# A nanobody against a PAS domain-containing protein

The surface this nanobody covers on its target, a PAS domain-containing protein, takes in a short strand, nearby loops and helical stretches. It mixes charged side chains with histidines and hydrophobic ones.

Target sequence: MTDINLKGGKLSIEQLNTIFETIPVEFDFVDENDIIRWSSANRHRLFKRTDADLGKHVLEVHPGHSQNHVKQVLHDMHSGDRDSISIMIKHHGQPVNIAFYALRDDQNKYLGCVEVTQDVSKQQAKGSFWRNIMQVLHKK

Starting nanobody: DVQLQESGGGLVQAGGSLRLSCAASGSTISKLPTGWWRQAPGKEREFVARIFGEDFKYLADSVKGRFTISIDSAENTLALQMNRLKPEDTAVYYCFAAGYNKYWGQGTQVTVSS

Predicted starting complex, target first:
């Protein structure tokens, strides 16, 4: 059984895989050469990925009109001019947040970029719930 | 199996030019992300330039305006044109290709004298 030593503790490979399978947040990692190296294997993915994407340049999976935006984000992250960007889109009628984070070591060396994707409808519903309760309780 | 072979290194005076070339075998170089890295003695390997396809290019800030990266698809070669060379450009220059695996050339020495 192989354990992985991480900052903050130690996990087995099975525990690590199961965390990413279970949580409702999708991760896609591109390395410092803009090559897709890993995607979380979530049980229920909004945006499906296959092993066939591993080893491809990230631009190969972003064709069409979005490609110039991806190029600019990559340029900015490599140069250090940008550490993150986030956009909200609609996907099958649900609000989905897509965020990109530059990954840098302690010497500010660019290690790559992680794309983080999450359906945020539950988070928005919780906010609306409290707002509606407060309105009822504080009628003037 | 991809093999990369650099050529064109040598000794040049400051302000001079050199053109490095990298011949690829075992794959079509225009279908891979490729580039150049360099390593001076006692320093970590440092990014210089990369290219994907013919037009998606990055150059390190330290070489922008002086170096140009290109691919010759007919010859299956990657090139680095180095102009206005400085002593701090002295290093072993490595050709690099990445896909599912990472591939490195053997390196070619570039020495810039004052």
């Amino acid at each position: 059984m192989t354990d992985i030593n991480l900052k903050g503790g130690k996990l087995s490979i099975e525990q690590l895989n199961t965390i990413f399978e279970t949580i409702p947040v999708e991760f896609d990692f591109v390395d410092e050469n803009d090559i897709i190296r890993w995607s979380s294997a979530n049980r229920h993915r909004l945006f499906k990925r296959t092993d066939a994407d591993l080893g491809k340049h990230v631009l190969e999976v972003h064709p069409g009109h979005s490609q110039n935006h991806v190029k600019q984000v990559l340029h900015d992250m490599h140069s250090g001019d940008r550490d993150s960007i986030s956009i909200m889109i609609k996907h099958h009628g649900q609000p989905v947040n897509i965020a990109f984070y530059a990954l840098r070591d302690d010497q500010n060396k660019y290690l790559g970029c992680v794309e983080v994707t999450q359906d945020v409808s539950k988070q928005q519903a919780k906010g609306s719930f409290w707002r509606n309760i407060m309105q009822v309780l504080h009628k003037k | 199996d991809v093999q990369l072979q650099e050529s064109g290194g040598g000794l040049v005076q400051a302000g001079g030019s050199l053109r490095l070339s990298c011949a690829a075998s075992g794959s079509t170089i225009s279908k891979l992300p490729t580039g150049w890295w360099r390593q001076a003695p006692g320093k970590e390997r440092e990014f210089v330039a990369r290219i994907f396809g013919e037009d998606f290019k990055y150059l390190a800030d330290s070489v922008k305006g002086r170096f140009t990266i290109s691919i010759d698809s007919a010859e299956n070669t990657l090139a680095l044109q180095m102009n206005r060379l400085k002593p701090e450009d002295t290093a072993v220059y490595y050709c690099f290709a990445a896909g599912y695996n990472k591939y490195w050339g053997q390196g070619t020495q570039v020495t810039v004298s004052s």

All structures and changes in binding here come from computation, not experiment. Numbering runs sequentially along each chain and follows no antibody scheme. Each trial edits the reference, the best design so far, and is compared with it.

## Trial 1

Problem: The binder's Pro33 rests against the target's Ile35 and His57, Tyr58 against His78, and Phe96 against Asn33, while Gly99 makes a backbone hydrogen bond with Arg37. Say whether Pro33Gly + Tyr58Met + Phe96Asp + Gly99Glu hurts or helps predicted binding.

Solution: It hurts, and no reliable pose emerges. Removing several rings probably costs packing, but the edits cannot be judged separately.

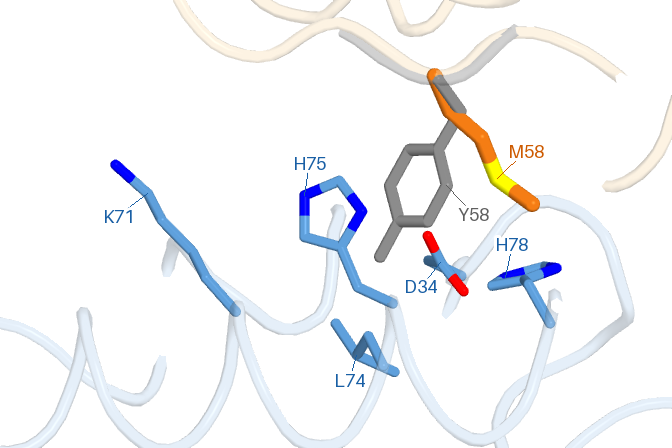
Tyr58Met overlaid on the reference pose near the target's Leu74, His75 and His78, with the old side chain gray, the new one orange and target residues blue. These views use one predicted model apiece and draw its polar contacts as dashes; the text counts only contacts that most of the models share.

## Trial 2

Problem: The binder's Phe56 nestles among the target's His57, Leu59, Lys71, Leu74 and His75, and Tyr58 meets His78. Binder Asn101 grazes Arg37, while Lys102, also near Arg37, forms a salt bridge with Glu32. Is Phe56Gln + Tyr58Gln + Asn101Glu + Lys102His expected to keep, gain or lose binding?

Solution: It is likely to lose binding, and its placement is uncertain. Giving up aromatic packing and a positive charge could both contribute.

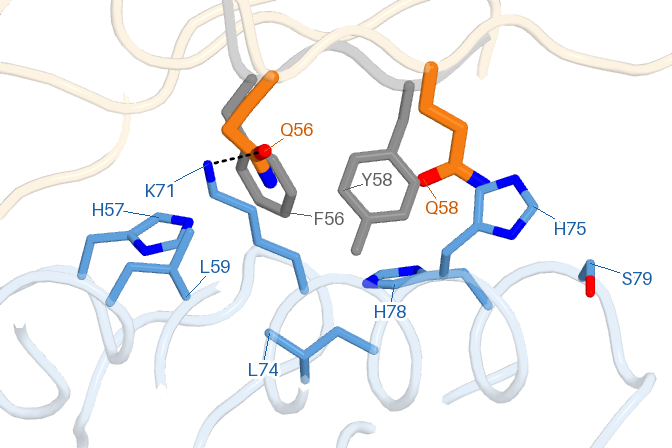
Phe56Gln + Tyr58Gln, with the target's His57, Leu59, Leu74, His75 and His78.

## Trial 3

Problem: The binder's Gly99, in CDR3, hydrogen-bonds through its backbone to the target's Arg37. If Gly99Tyr were made, would the nanobody lose grip?

Solution: Yes, its predicted grip loosens, leaving no dependable pose. A large ring may be hard to accommodate where the backbone runs so close to the target.

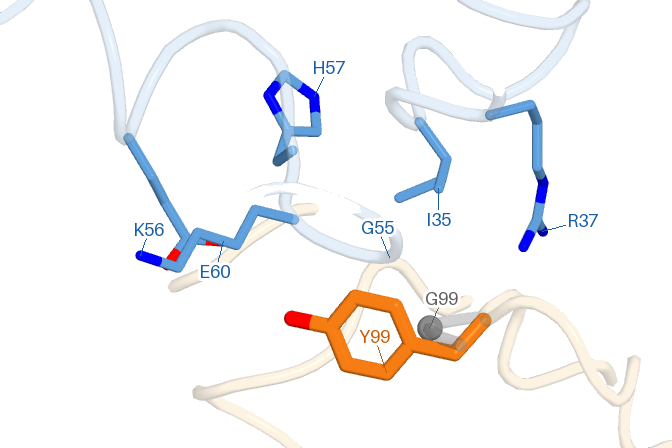
Gly99Tyr overlaid on the reference pose near the target's Ile35, Arg37 and Gly55.

## Trial 4

Problem: In CDR2, the binder's Arg50 forms a salt bridge with the target's Asp34 and both touches and hydrogen-bonds to His78. Binder Phe52 lies against His57 and Glu60. Say whether Arg50Tyr + Phe52Gln hurts or helps.

Solution: It hurts predicted binding, and the complex cannot be modelled with confidence. The lost charge, the lost ring at 52, or both may be responsible.

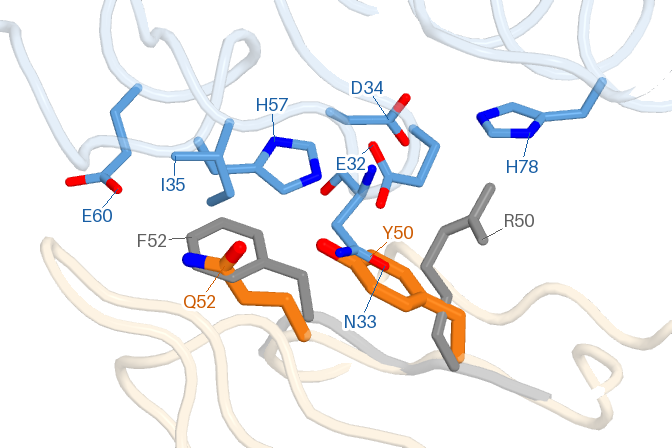
Arg50Tyr + Phe52Gln overlaid on the reference pose near the target's Asp34, His57, Glu60 and His78.

## Trial 5

Problem: The binder's Lys57 only brushes the target's His75, and Tyr58 leans on His78. Is Lys57Ile + Tyr58Phe expected to keep, gain or lose binding?

Solution: It is likely to gain a great deal, and becomes the reference. Ile57 still only brushes His75, but Phe58 now lies against both His75 and His78. Binder Phe52 loses contact with Glu60. Shedding the hydroxyl may let the ring at 58 settle against the helix, although removing the lysine's charge could also matter.

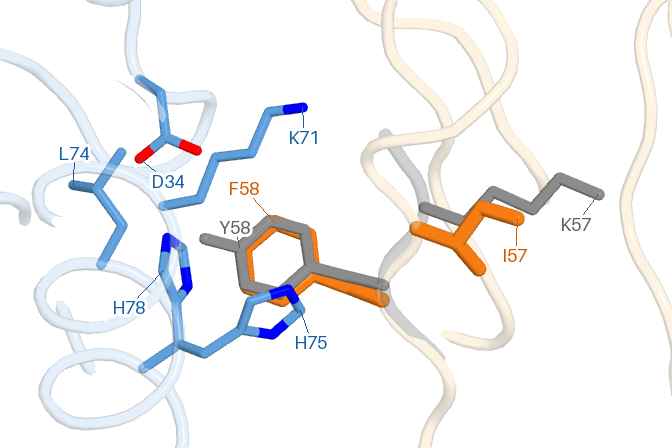
Lys57Ile + Tyr58Phe beside the target's Leu74, His75 and His78.

## Trial 6

Problem: The binder's Phe52 now sits against the target's His57 and Leu59. Would Phe52Asn lose grip?

Solution: Yes, the predicted grip loosens sharply, and no trustworthy pose remains. A short polar amide is presumably a poor substitute for a broad nonpolar face next to leucine.

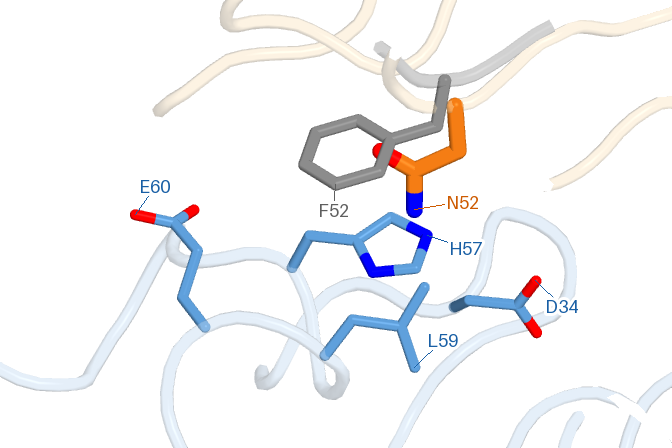
Phe52Asn overlaid on the reference pose near the target's His57, Leu59 and Glu60.

## Trial 7

Problem: The binder's Phe56 is surrounded by the target's His57, Leu59, Lys71, Leu74 and His75. Say whether Phe56Gln alone hurts or helps.

Solution: It hurts predicted binding badly, and the pose becomes uncertain. The leucines, histidine rings and lysine's hydrocarbon stem offer a largely nonpolar pocket, which flexible, polar glutamine probably fills poorly.

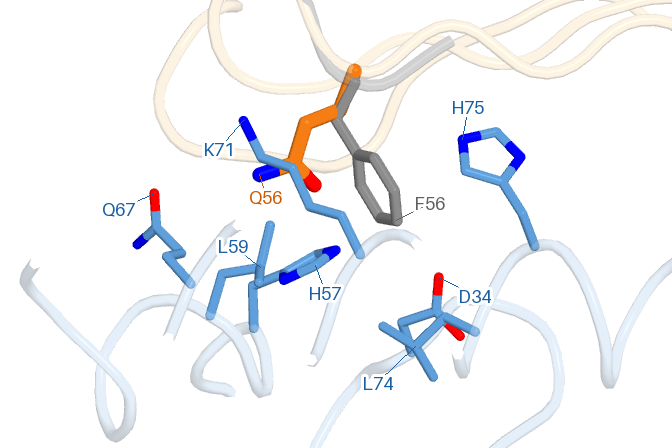
Phe56Gln overlaid on the reference pose among the target's His57, Leu59, Lys71, Leu74 and His75.

## Trial 8

Problem: The binder's Arg50 bonds with the target's Asp34 and His78, Ile57 grazes His75, Gly99's backbone bonds with Arg37, and Lys102 pairs with Glu32. Is Arg50Glu + Ile57Gln + Gly99Trp + Lys102Tyr expected to keep, gain or lose binding?

Solution: It is likely to lose binding. Glu50 presses against the like-charged Asp34, Gln57 still grazes His75, and Trp99 skims Arg37, Leu54 and Gly55 without the backbone bond. Tyr102 hydrogen-bonds to Asp31 and Asn33 and touches Arg37. The binder's Trp37 also reaches Glu32 and Asn33, while its Ala98 leaves Asn33 and its Tyr100 leaves Gly55. The new contacts apparently cannot offset lost salt bridges and added repulsion.

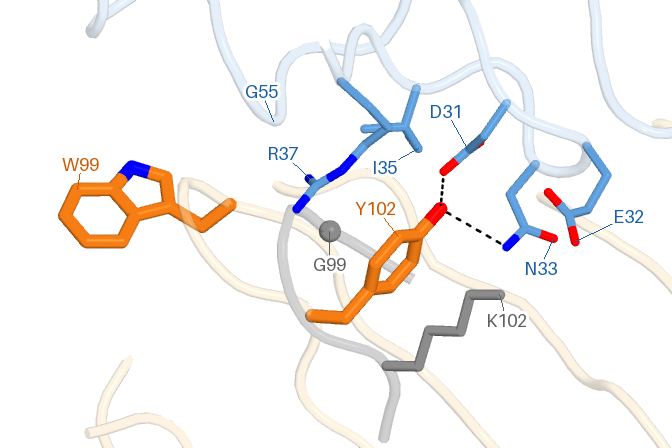
Gly99Trp + Lys102Tyr, with the target's Asp31, Glu32, Asn33, Arg37 and Gly55.

## Trial 9

Problem: The binder's Pro33 touches the target's Ile35 and His57, Phe56 fills the pocket around Leu59 and Leu74, Phe58 covers His75 and His78, and Gly99 bonds with Arg37. Would Pro33Tyr + Phe56Lys + Phe58Tyr + Gly99Ile lose grip?

Solution: Yes, its predicted grip is far looser, with no credible placement. Putting a charge in the pocket beside the target's Lys71 is one plausible cause among several.

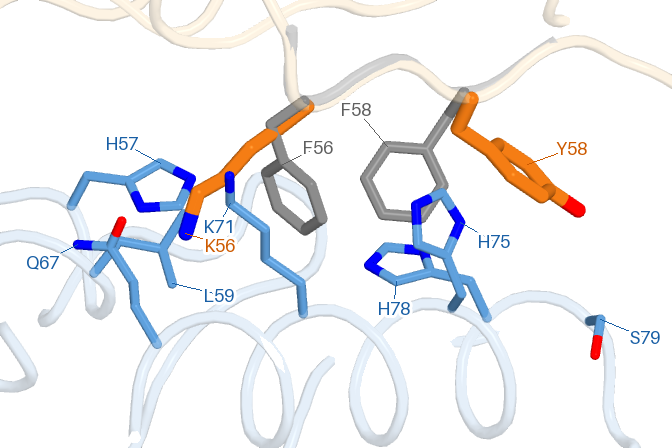
Phe56Lys + Phe58Tyr overlaid on the reference pose near the target's Leu59, Lys71, His75 and His78.

## Trial 10

Problem: The binder's Tyr100 rests on the target's Leu54 and Gly55 and makes a backbone hydrogen bond with Arg37. Say whether Tyr100Asp hurts or helps.

Solution: It hurts predicted binding severely. Asp100 hardly reaches Arg37, and the salt bridge from binder Arg50 to Asp34 also disappears. An acid near arginine looks attractive, but this position seems to need nonpolar bulk instead.

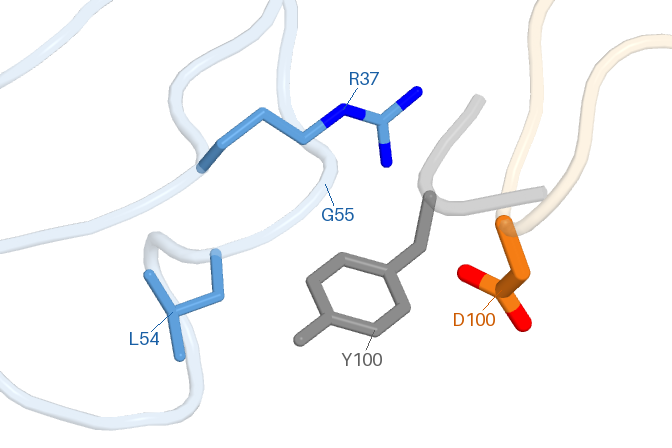
Tyr100Asp beside the target's Arg37, Leu54 and Gly55.

## Trial 11

Problem: The binder's Arg50 engages the target's Asp34 and His78, while Tyr100 engages Arg37, Leu54 and Gly55. Is Arg50Ser + Tyr100Ile expected to keep, gain or lose binding?

Solution: It is likely to lose heavily, and no convincing pose is found. Serine lacks arginine's reach and charge, and isoleucine branches close to the backbone, but neither effect is isolated.

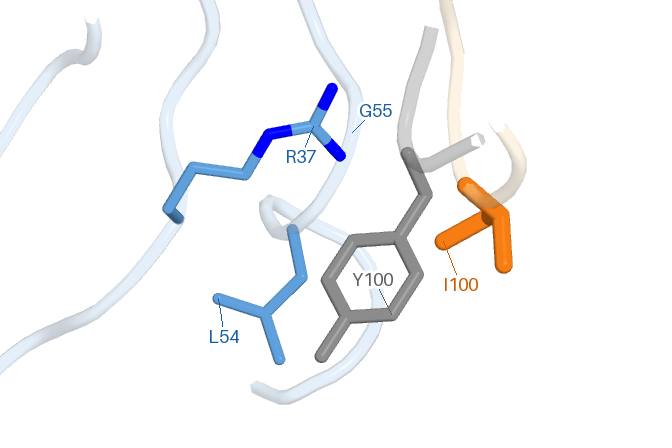
Tyr100Ile, with the target's Arg37, Leu54 and Gly55.

## Trial 12

Problem: The binder's Phe52 lies against the target's His57 and Leu59. Would Phe52Leu lose grip?

Solution: Yes, the predicted grip weakens greatly, and the pose is unreliable. Since leucine fares poorly as well as asparagine, hydrophobicity alone seems insufficient. The ring's size and flatness probably matter.

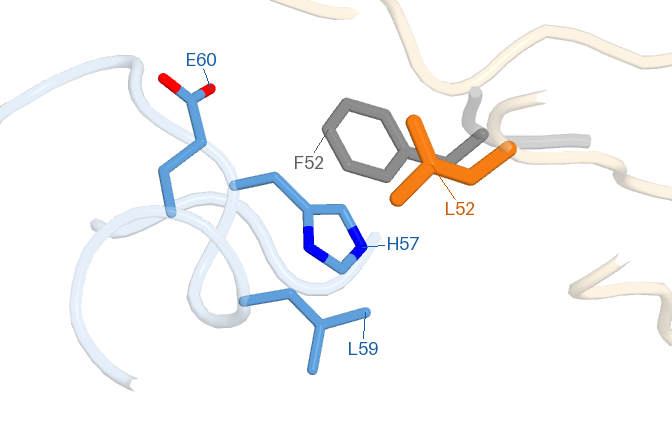
Phe52Leu beside the target's His57, Leu59 and Glu60.

## Trial 13

Problem: The binder's Tyr100 covers the target's Leu54 and Gly55, with its backbone bonded to Arg37. Say whether Tyr100Leu hurts or helps.

Solution: It helps predicted binding, and Leu100 is carried into the reference. It retains those contacts and also nestles against Arg37. Unlike position 52, this site appears to accept nonpolar bulk without a ring.

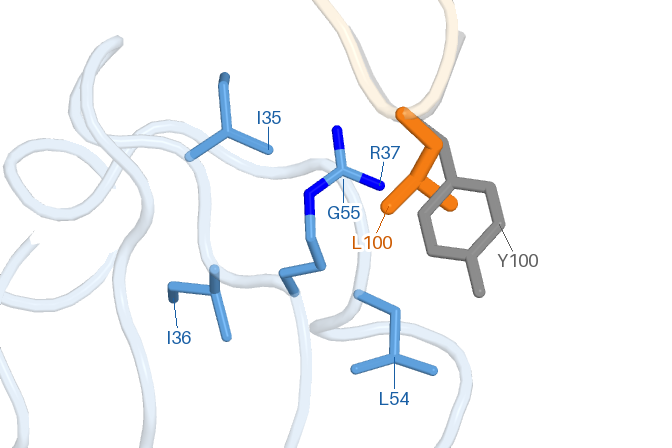
Tyr100Leu beside the target's Arg37, Leu54 and Gly55.

## Trial 14

Problem: The binder's Pro33 touches the target's Ile35 and His57, and Arg50 pairs with Asp34. Binder Gly99 and Leu100 make backbone bonds with Arg37, and Leu100 lies against Arg37, Leu54 and Gly55. Is Pro33Val + Arg50Lys + Gly99Ser + Leu100Tyr expected to keep, gain or lose binding?

Solution: It is likely to gain binding, and all these edits enter the reference. Val33 meets the target's Asn33, and Lys50 hydrogen-bonds to Asn33 and the backbone of Glu32 instead of pairing with Asp34. Ser99 gives up the backbone bond and only skims Ile35, Arg37 and Gly55. The restored Tyr100 keeps leucine's contacts and adds a hydrogen bond to Arg37's backbone. The rearranged bonding may explain the gain, though no single edit can claim it.

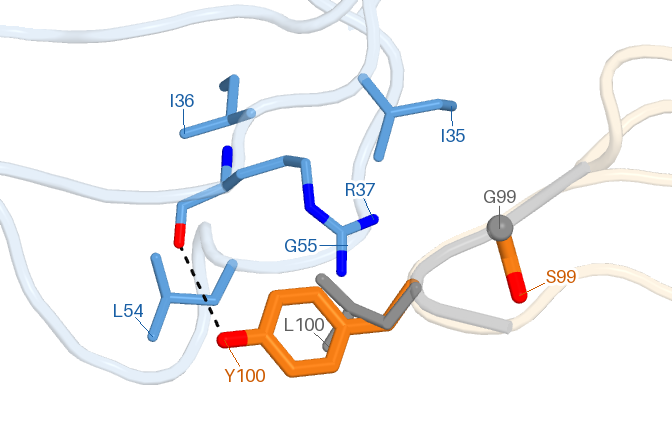
Gly99Ser + Leu100Tyr, with the target's Ile35, Arg37, Leu54 and Gly55.

## Trial 15

Problem: The binder's Lys50 hydrogen-bonds to the target's Asn33 and the backbone of Glu32. Would Lys50Asp lose grip?

Solution: Yes, the predicted grip loosens greatly. Asp50 scarcely reaches Asn33. Binder Val33 shifts from Asn33 to Ile35, and Ser99 gains a backbone bond with Arg37, while Tyr100 loses its packing against Arg37 and its bond to that residue's backbone. Aspartate cannot donate lysine's hydrogen bonds, and the target's Glu32 and Asp34 probably repel it.

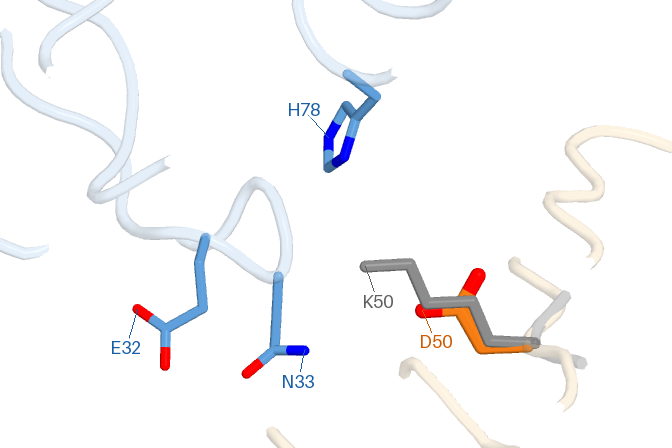
Lys50Asp, with the target's Glu32, Asn33 and His78.

## Trial 16

Problem: The binder's Ile57 makes only glancing contact with the target's His75. Say whether Ile57Phe hurts or helps.

Solution: Neither: predicted binding is about the same, and the reference keeps Ile57. Phe57 also just grazes His75, so the ring probably finds little to cover.

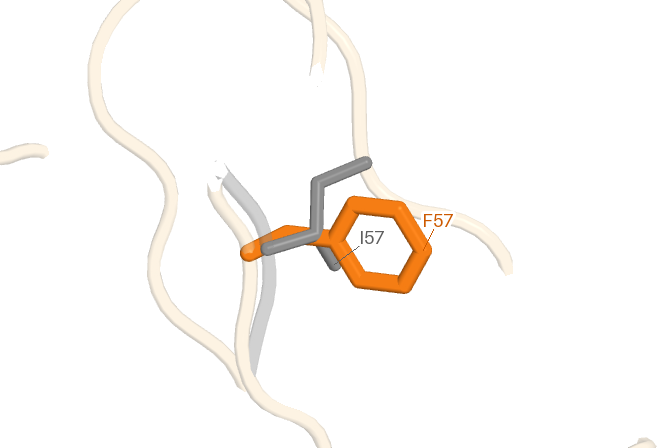
Ile57Phe, with no target residue close enough to be drawn.

## What this target wants

The best design is that of trial 14, carrying Pro33Val + Arg50Lys + Lys57Ile + Tyr58Phe + Gly99Ser relative to the start. It is predicted to bind far better, with a confidently modelled interface.

Final nanobody: DVQLQESGGGLVQAGGSLRLSCAASGSTISKLVTGWWRQAPGKEREFVAKIFGEDFIFLADSVKGRFTISIDSAENTLALQMNRLKPEDTAVYYCFAASYNKYWGQGTQVTVSS

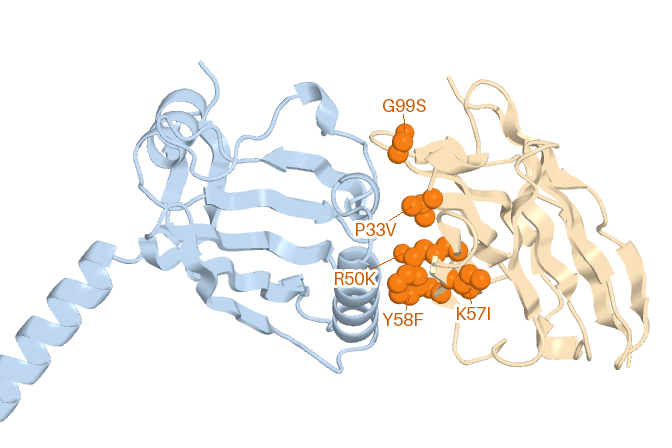
The whole final complex, with the target pale blue, the binder pale orange and side chains that differ from the start as orange spheres.

The predictions favor an aromatic core in the binder's CDR2: Phe52 against the target's His57, Leu59 and Glu60, Phe56 in the pocket around Leu59 and Leu74, and Phe58 over His75 and His78. Single edits support the first two, while Phe58 arrives together with Ile57, a peripheral position that accepts phenylalanine about equally well.

They also favor a long, positive side chain at binder position 50, facing the target's acidic stretch from Glu32 to Asp34. In CDR3, they prefer glycine or serine at 99, and tyrosine or leucine at 100 against Arg37, Leu54 and Gly55.

In the final model, the binder's Val33, Phe96 and Ala98 gather around the target's Asn33. Salt bridges join binder Lys31, Asp55 and Lys102 to target Glu60, Lys71 and Glu32 respectively, although none of these is tested alone.

The predictions argue against acids at binder positions 50 and 100, bulk at 99, and giving up the rings at 52 and 56, even for leucine at 52.